# Mutating a minibinder against ZapA

The target is the cell division protein ZapA from Nitrosomonadales.

Target sequence: MPVTIDMKGIELIPTPKIKLANIEDCRREMARVYRDARTARIDSQDASRFVYILSQIGKMIELSDIEKRLELLERQNNDQY

Starting minibinder sequence: SLKELFESFKESGMSSRDGMVDFYKALQKEAGEEDEEETEEARKDLDKMSDENFKKFVNSFVNIMDALLDAGRATAKLAASILMIPAKAFA

Co-folded model of the target and the binder:
Amino acid sequence: MPVTIDMKGIELIPTPKIKLANIEDCRREMARVYRDARTARIDSQDASRFVYILSQIGKMIELSDIEKRLELLERQNNDQY
Amino acid sequence: SLKELFESFKESGMSSRDGMVDFYKALQKEAGEEDEEETEEARKDLDKMSDENFKKFVNSFVNIMDALLDAGRATAKLAASILMIPAKAFA
């Protein structure tokens, strides 16, 4: 099916929604990118870029979760003295 | 709010490199971390991209932002950081 071009020459391809709520979701998406590259559905260079992007997002999500847990622990310690 | 900024960007700014830079500046302001050096770095990365790679970058960024907003994970600081990752990857 052709894509619309209403966005001034940017091709908008219908893409399944992805889920990135946690690091496991990022790992699942990386596995999907690997399967797409292996079956030649996407270019290998693009696959490398997508895996890099997903791995960095996973690290940022995990760091944010760790910082939140540390903040809660620090608040509990302060409440005790 | 970040969601309002992102929706406005999707309606008017995502078709051009200048629109993306303007959105990046808005994210920095919302996060309270305006940085002209980082903004110029983002512009350089976006200007290096071919038109084909720019389309891939925009698709990636929009899909990621949608996913993070849906998960309740998106902040202006995280969004600014996430914009730089795919920009470097596609530059």
């Amino acid at each position: 099916m052709p894509v619309t071009i209403d966005m001034k020459g940017i091709e908008l391809i219908p893409t399944p929604k992805i889920k990135l709520a946690n690091i496991e979701d990022c790992r699942r998406e990386m596995a999907r990118v690997y399967r797409d590259a292996r079956t030649a559905r996407i270019d290998s260079q693009d696959a490398s870029r997508f895996v890099y992007i997903l791995s960095q997002i996973g690290k940022m999500i995990e760091l944010s979760d760790i910082e939140k847990r540390l903040e809660l622990l620090e608040r509990q310690n302060n409440d005790q003295y | 709010s970040l969601k309002e900024l992102f929706e406005s960007f999707k309606e008017s700014g995502m078709s051009s490199r200048d629109g993306m830079v303007d959105f990046y500046k808005a994210l920095q302001k919302e996060a309270g971390e305006e940085d002209e050096e980082e903004t110029e770095e983002a512009r350089k990365d976006l200007d290096k991209m071919s038109d084909e790679n720019f389309k891939k970058f925009v698709n990636s960024f929009v899909n990621i932002m949608d996913a993070l907003l849906d998960a309740g994970r998106a902040t202006a600081k995280l969004a600014a950081s996430i914009l730089m990752i795919p920009a470097k990857a596609f530059a």

All structures and binding effects described here are computed, not measured.

## Round 1: S81D/F90V

In binder helix 5, S81 rests against the target's M60, and F90 against its R49 and F50. Mutating both is predicted to impair binding severely, so the starting design remains the reference. The variant cannot be placed reliably on the target. A charge beside methionine could be costly, as could losing the aromatic ring.

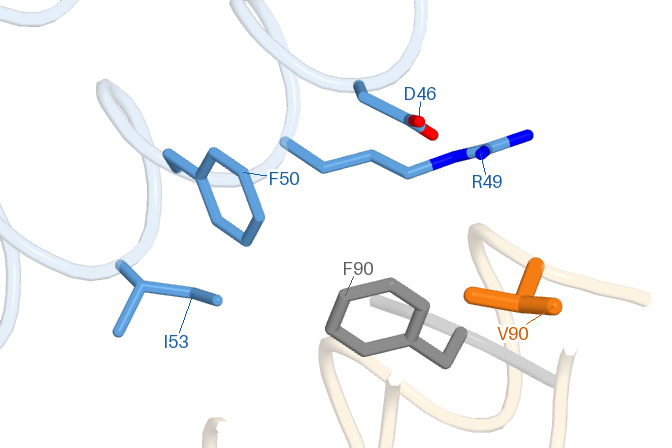
F90V beside target D46, R49, F50 and I53, with the old side chain in gray, the new one in orange and target residues in blue. In every panel, a dashed line is a polar contact in that particular model; some don't hold up in repeat predictions, and the text doesn't count them.

## Round 2: F54L/A67E

In binder helix 4, F54 grazes the target's I10, while A67 sits against its I18 and L20. The double mutant is a poorer predicted binder and is dropped. L54 touches target M7, E67 trades target I18 for K19, and binder A71 loses target A21. Glutamate may be too long and polar for this hydrophobic spot, though F54L could contribute.

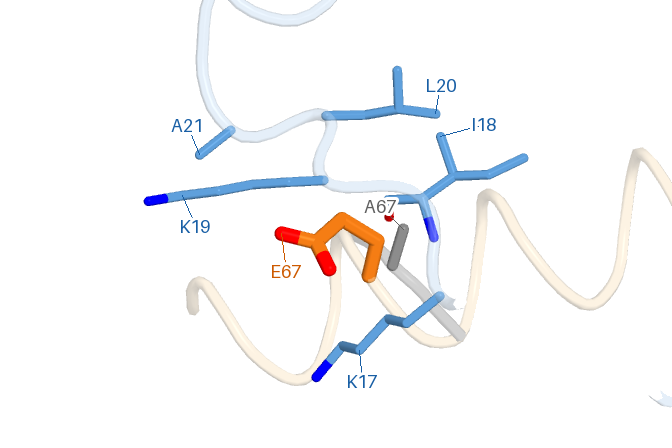
A67E with target residues K17 through A21.

## Round 3: D47R/L78M

D47, in binder helix 3, has no lasting target contact; L78, in helix 5, leans on the target's M60. Predicted affinity rises, and this variant becomes the reference. R47 likewise makes no lasting contact, M78 keeps the same partner, and binder S15 picks up target M7. Flexible methionine may fit better, or the charge reversal may act at a distance, but the contacts do not settle it.

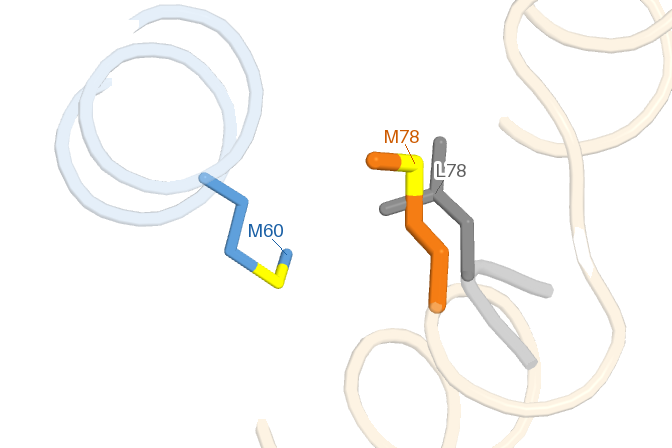
L78M next to target M60.

## Round 4: I64Y

Binder I64, in helix 4, touches the target's L20 and I57. With tyrosine here, the design is expected to be a stronger binder and takes over as the reference.

Y64 keeps those partners and adds target I18, I53 and L54. The binder repositions, bringing its S60 against target F50 and its L68 against target I57, while giving up contacts with target M7 and L12. The large ring probably fills a hydrophobic space between the target's loop and helix that isoleucine only partly occupies.

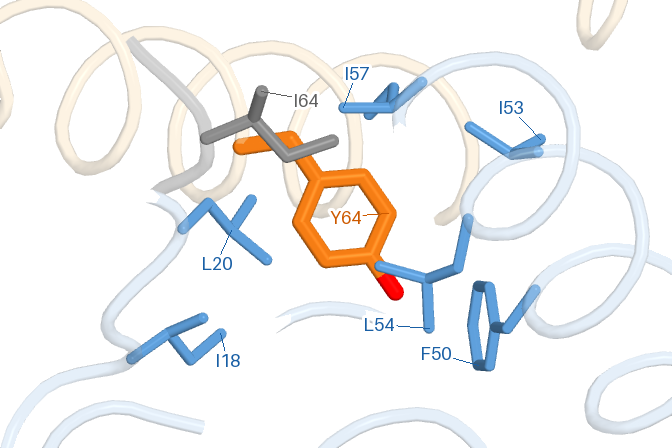
I64Y among target I18, L20, F50, I53, L54 and I57.

## Round 5: K56N/R73I

Binder K56, in helix 4, forms a salt bridge with target D46. R73, in the loop before helix 5, forms another with target D65, touches A21 and hydrogen-bonds to the I61 backbone. Predicted binding is reduced, and neither mutation is kept. N56 still hydrogen-bonds to target D46 and I73 touches target A21 and I61, but these neutral contacts apparently cannot replace the charge pairs.

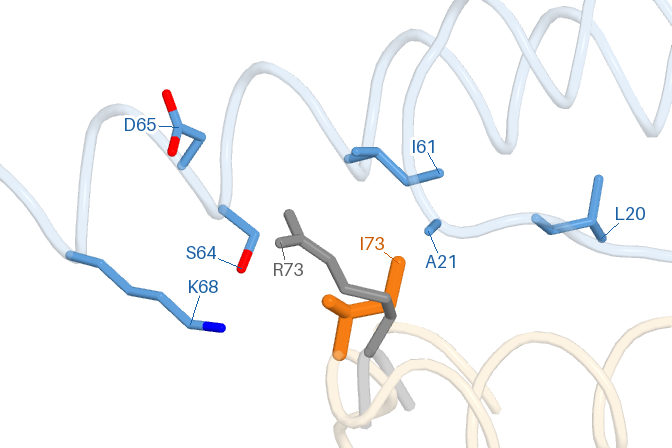
R73I near target A21, I61 and D65.

## Round 6: A67D

The small methyl group of binder A67 lies against the target's I18 and L20. Aspartate makes predicted affinity fall sharply, and the reference stands. D67 has the same neighbours, but the binder moves: its Y64 loses target I18, and its S60 and F90 lose target F50. Pressing a carboxylate against hydrophobic side chains likely strips away its water without offering a compensating partner.

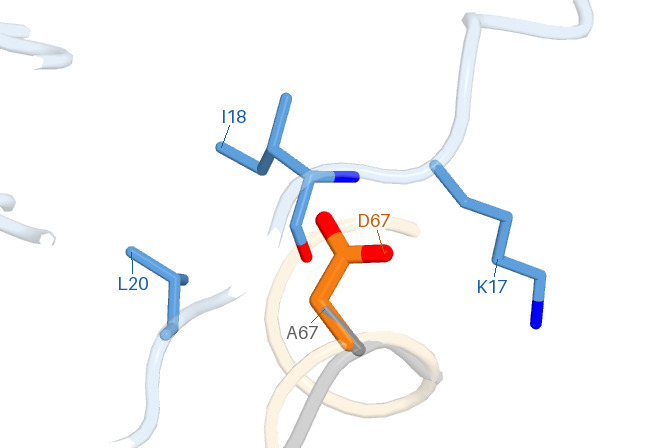
A67D by target K17, I18 and L20, with the old binder overlaid on the new pose.

## Round 7: K56Y/F90L

Binder K56 pairs with target D46, and binder F90 covers target R49 and F50. The variant is expected to be a much weaker binder and is set aside. Y56 reaches target I42 and F50 instead, while L90 only brushes R49. In the altered pose, binder A89 also loses its backbone hydrogen bond to target R49. The new tyrosine contacts seem a poor exchange for a salt bridge and a better-anchored helix 5.

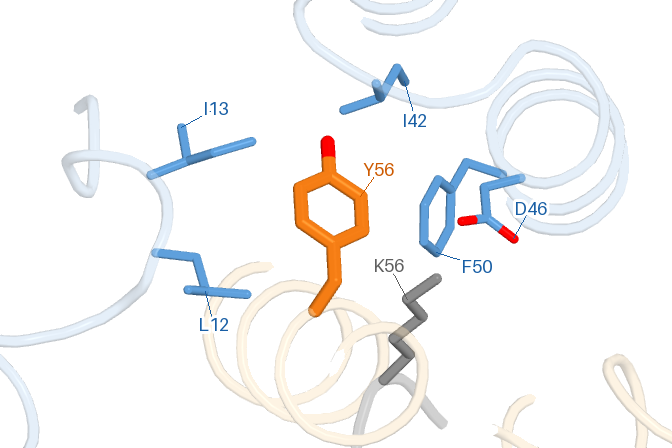
K56Y with target I42, D46 and F50.

## Round 8: Y64L/I82L

Binder Y64 spans target I18, L20, I53, L54 and I57, and I82 in helix 5 meets target I57 and M60. Leucine at both positions gives a far poorer predicted binder, which is discarded. Each leucine retains only target I57, and the binder resettles without the contact between its S60 and target F50. Hydrophobicity alone appears insufficient; size and shape probably matter too.

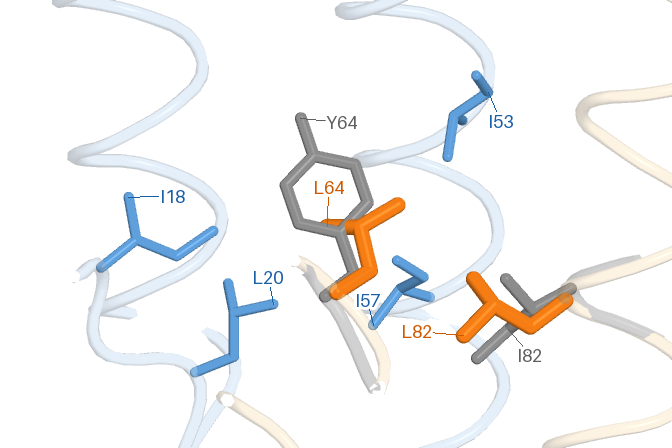
Y64L/I82L near target I18, L20, I53 and I57, with the old binder overlaid on the new pose.

## Round 9: Y64Q/F90V

These mutations replace binder Y64, in the hydrophobic patch around target L20 and I57, and binder F90, against target R49 and F50. Predicted affinity falls steeply, leaving the reference in place. No dependable bound arrangement emerges. Polar glutamine and short valine plausibly leave both surfaces poorly covered, though their shares cannot be separated.

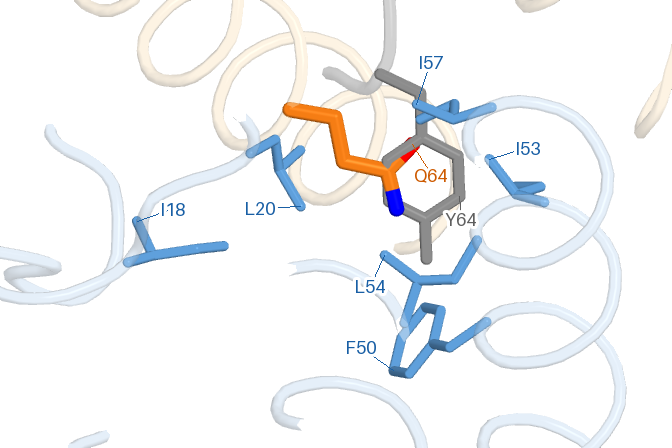
Y64Q with target I18, L20, F50, I53, L54 and I57.

## Round 10: A71Q/M78I

A71, in binder helix 4, touches target A21, and binder M78 touches target M60. The pair is predicted to impair binding and is not retained. Q71 extends to target K19 and L20, I78 stays on M60, and the binder adjusts its position. The added contacts do not explain the loss; glutamine may crowd the target loop, or branched isoleucine may fit less well.

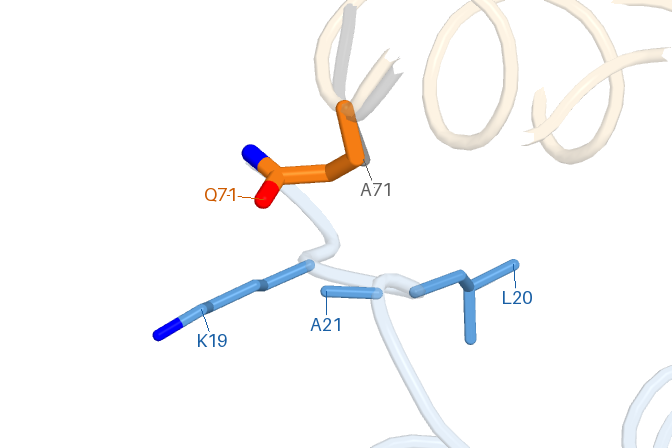
A71Q beside target K19, L20 and A21, with the old binder overlaid on the new pose.

## Round 11: Y64I/R73L

Binder Y64, which links the target's I18 and L20 to its I53, L54 and I57, reverts to isoleucine, and leucine replaces binder R73, the partner of target D65. This design is expected to be a weaker binder, so the reference holds. I64 reaches only target L20 and I57, which binder L68 now loses. L73 touches target A21 and I61 but cannot form a salt bridge. Both losses probably count.

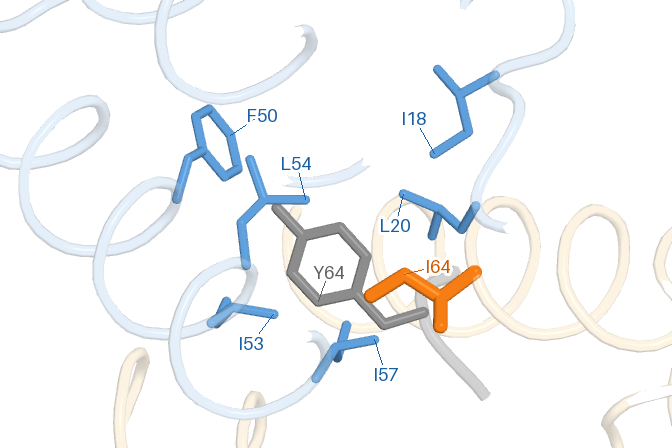
Y64I among target I18, L20, F50, I53, L54 and I57.

## Round 12: D70L

D70, in binder helix 4, makes only glancing contact with target K17. With leucine, predicted binding is essentially unchanged, and the mutation is not carried forward. L70 lies against target K19. As the binder shifts, the backbone of its A67 hydrogen-bonds to that of target L20, but its Y64 loses L20. Gains and losses may cancel.

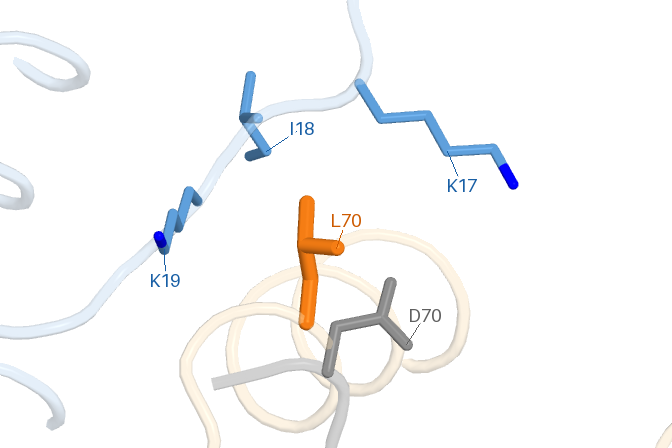
D70L near target K17, I18 and K19.

## Round 13: R73F/F90Y

Binder R73 makes polar bonds to target D65 and the I61 backbone, while binder F90 contacts target R49 and F50. Predicted binding is greatly reduced, and both mutations are dropped. F73 touches target A21 and I61 without those bonds, and Y90 keeps R49 but loses F50. The missing charge may hurt, and even an added hydroxyl may disturb the fit at position 90.

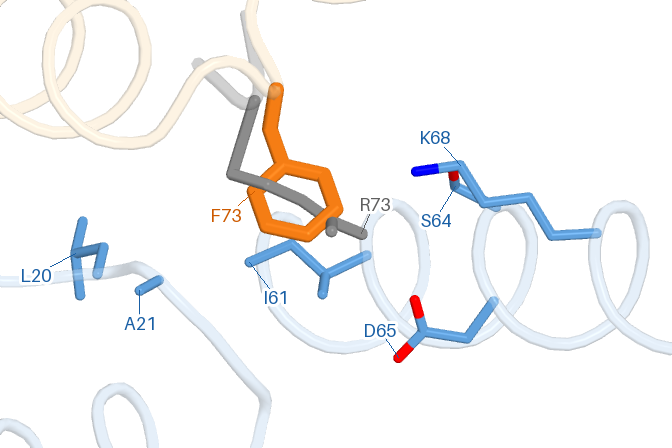
R73F near target A21, I61 and D65.

## Round 14: N63E/A67V

In binder helix 4, N63 skims target I18, and A67 sits against target I18 and L20. Predicted affinity falls, so the reference stays. E63 makes firmer contact with target I18, and V67 adds target K19. No contact loss explains the result. Valine is bulkier than alanine and less comfortable in a helix, which may be the cost.

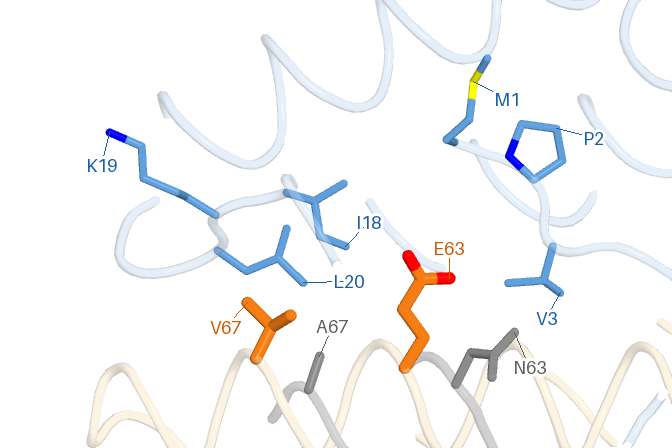
N63E/A67V with target I18, K19 and L20 and the nearby M1, P2 and V3.

## Round 15: N53D/A89R

N53, in binder helix 4, lightly touches target R49; A89, in helix 5, rests on that arginine and holds it through a backbone hydrogen bond. Together, the mutations are predicted to improve binding, making this the new reference.

D53 forms a salt bridge with target R49, although it also approaches the like-charged D46. R89 lies against target Y52 and hydrogen-bonds to it. The binder moves, and its P86 and F90 lose target I53 and F50, respectively. The new polar interactions likely outweigh these losses, but neither mutation is tested alone.

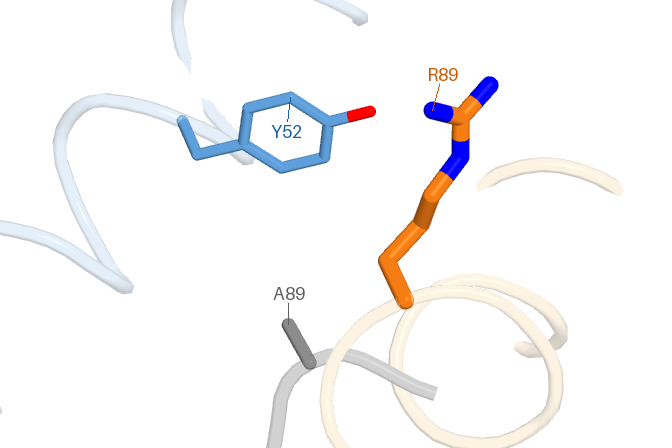
A89R beside target Y52, with the old binder overlaid on the new pose.

## Round 16: K56L/A67K

Binder K56 is paired with target D46, and binder A67 is tucked against target I18 and L20. The variant is a much poorer predicted binder and goes no further. Its position on the target is too uncertain for contacts to be read. Leucine cannot make the salt bridge, and lysine may be too large and charged for alanine's place.

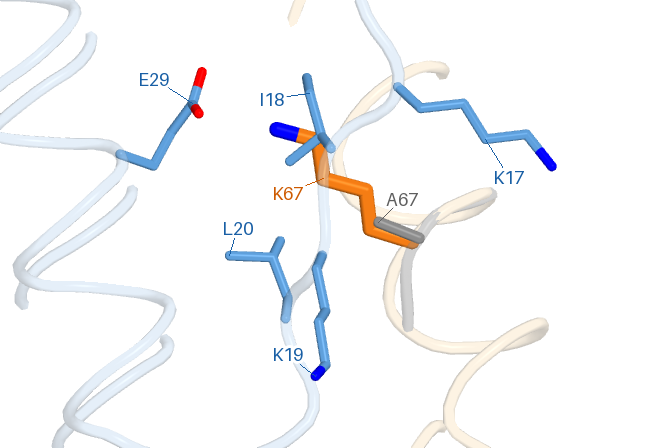
A67K near target K17 through L20 and E29, with the variant overlaid on the earlier design's pose.

## Round 17: L68M/F90L

L68, in binder helix 4, touches target L20 and I57, and binder F90 now touches just target R49. Predicted binding is reduced, and the reference is retained. Both new residues keep the same partners, so the contacts offer no clear explanation. Leucine may cover the arginine less well than a flat ring, or methionine may pay for its flexibility.

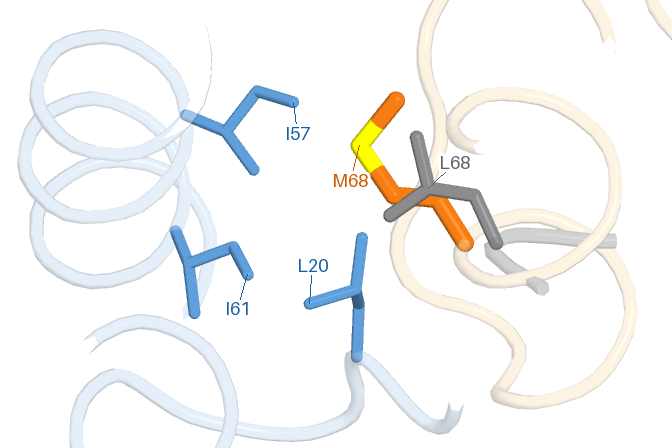
L68M with target L20, I57 and I61.

## Round 18: N63E/P86A

Binder N63 grazes target T15 and I18, while P86, in helix 5, has no persistent target contact. This variant is expected to be a stronger binder and becomes the reference.

E63 settles against target I18 despite the nearby negative E29, and A86 touches target I53. Binder R89 and F90 gain target R49 and F50, respectively, though binder F57 and I85 lose target I53. Removing a proline may let helix 5 sit better. Since N63E also appears in round 14's unsuccessful pair, P86A here and A67V there are plausible, but unproven, causes of the difference.

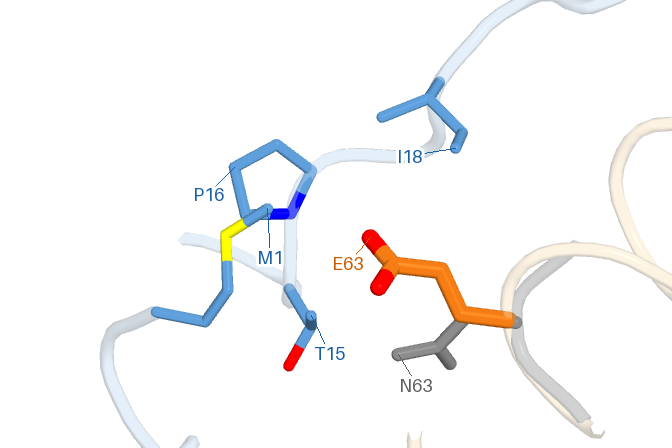
N63E near target M1, T15, P16 and I18.

## The final design

The round 18 variant is the best overall, carrying D47R/N53D/N63E/I64Y/L78M/P86A/A89R. Its interface is modelled with confidence, and it is a far better predicted binder than the starting design.

Final sequence: SLKELFESFKESGMSSRDGMVDFYKALQKEAGEEDEEETEEARKDLRKMSDEDFKKFVNSFVEYMDALLDAGRATAKMAASILMIAAKRFA

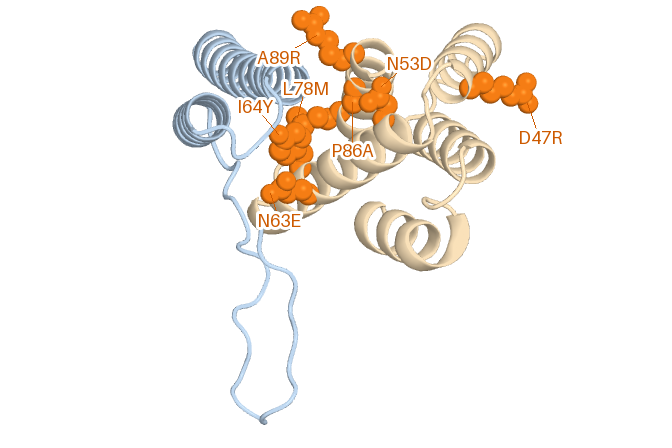
The final complex, with the target in pale blue, the binder in pale orange and side chains that differ from the start as orange spheres.

## What ZapA wants from a binder

The predictions favor a hydrophobic center built on binder helix 4. Position 64 does best with a large aromatic, tyrosine, reaching target I18, L20, I53, L54 and I57. Beside it, position 67 favors small, nonpolar alanine. These are the best-supported preferences, because single mutations test both.

Helix 5 extends the contact surface, with binder M78 and I82 on target M60, A86 on target I53, and F90 on target R49 and F50. Around the edges, the predictions favor complementary polar groups: binder K56 for target D46, R73 for D65, D53 for R49, and R89 against Y52. Binder position 70 seems tolerant, accepting aspartate or leucine.

The predictions argue against charge or bulk at binder position 67 and smaller side chains at 64. Every variant that neutralizes K56 or R73, or replaces F90, is also a poorer predicted binder, although each carries a second mutation that may share the blame.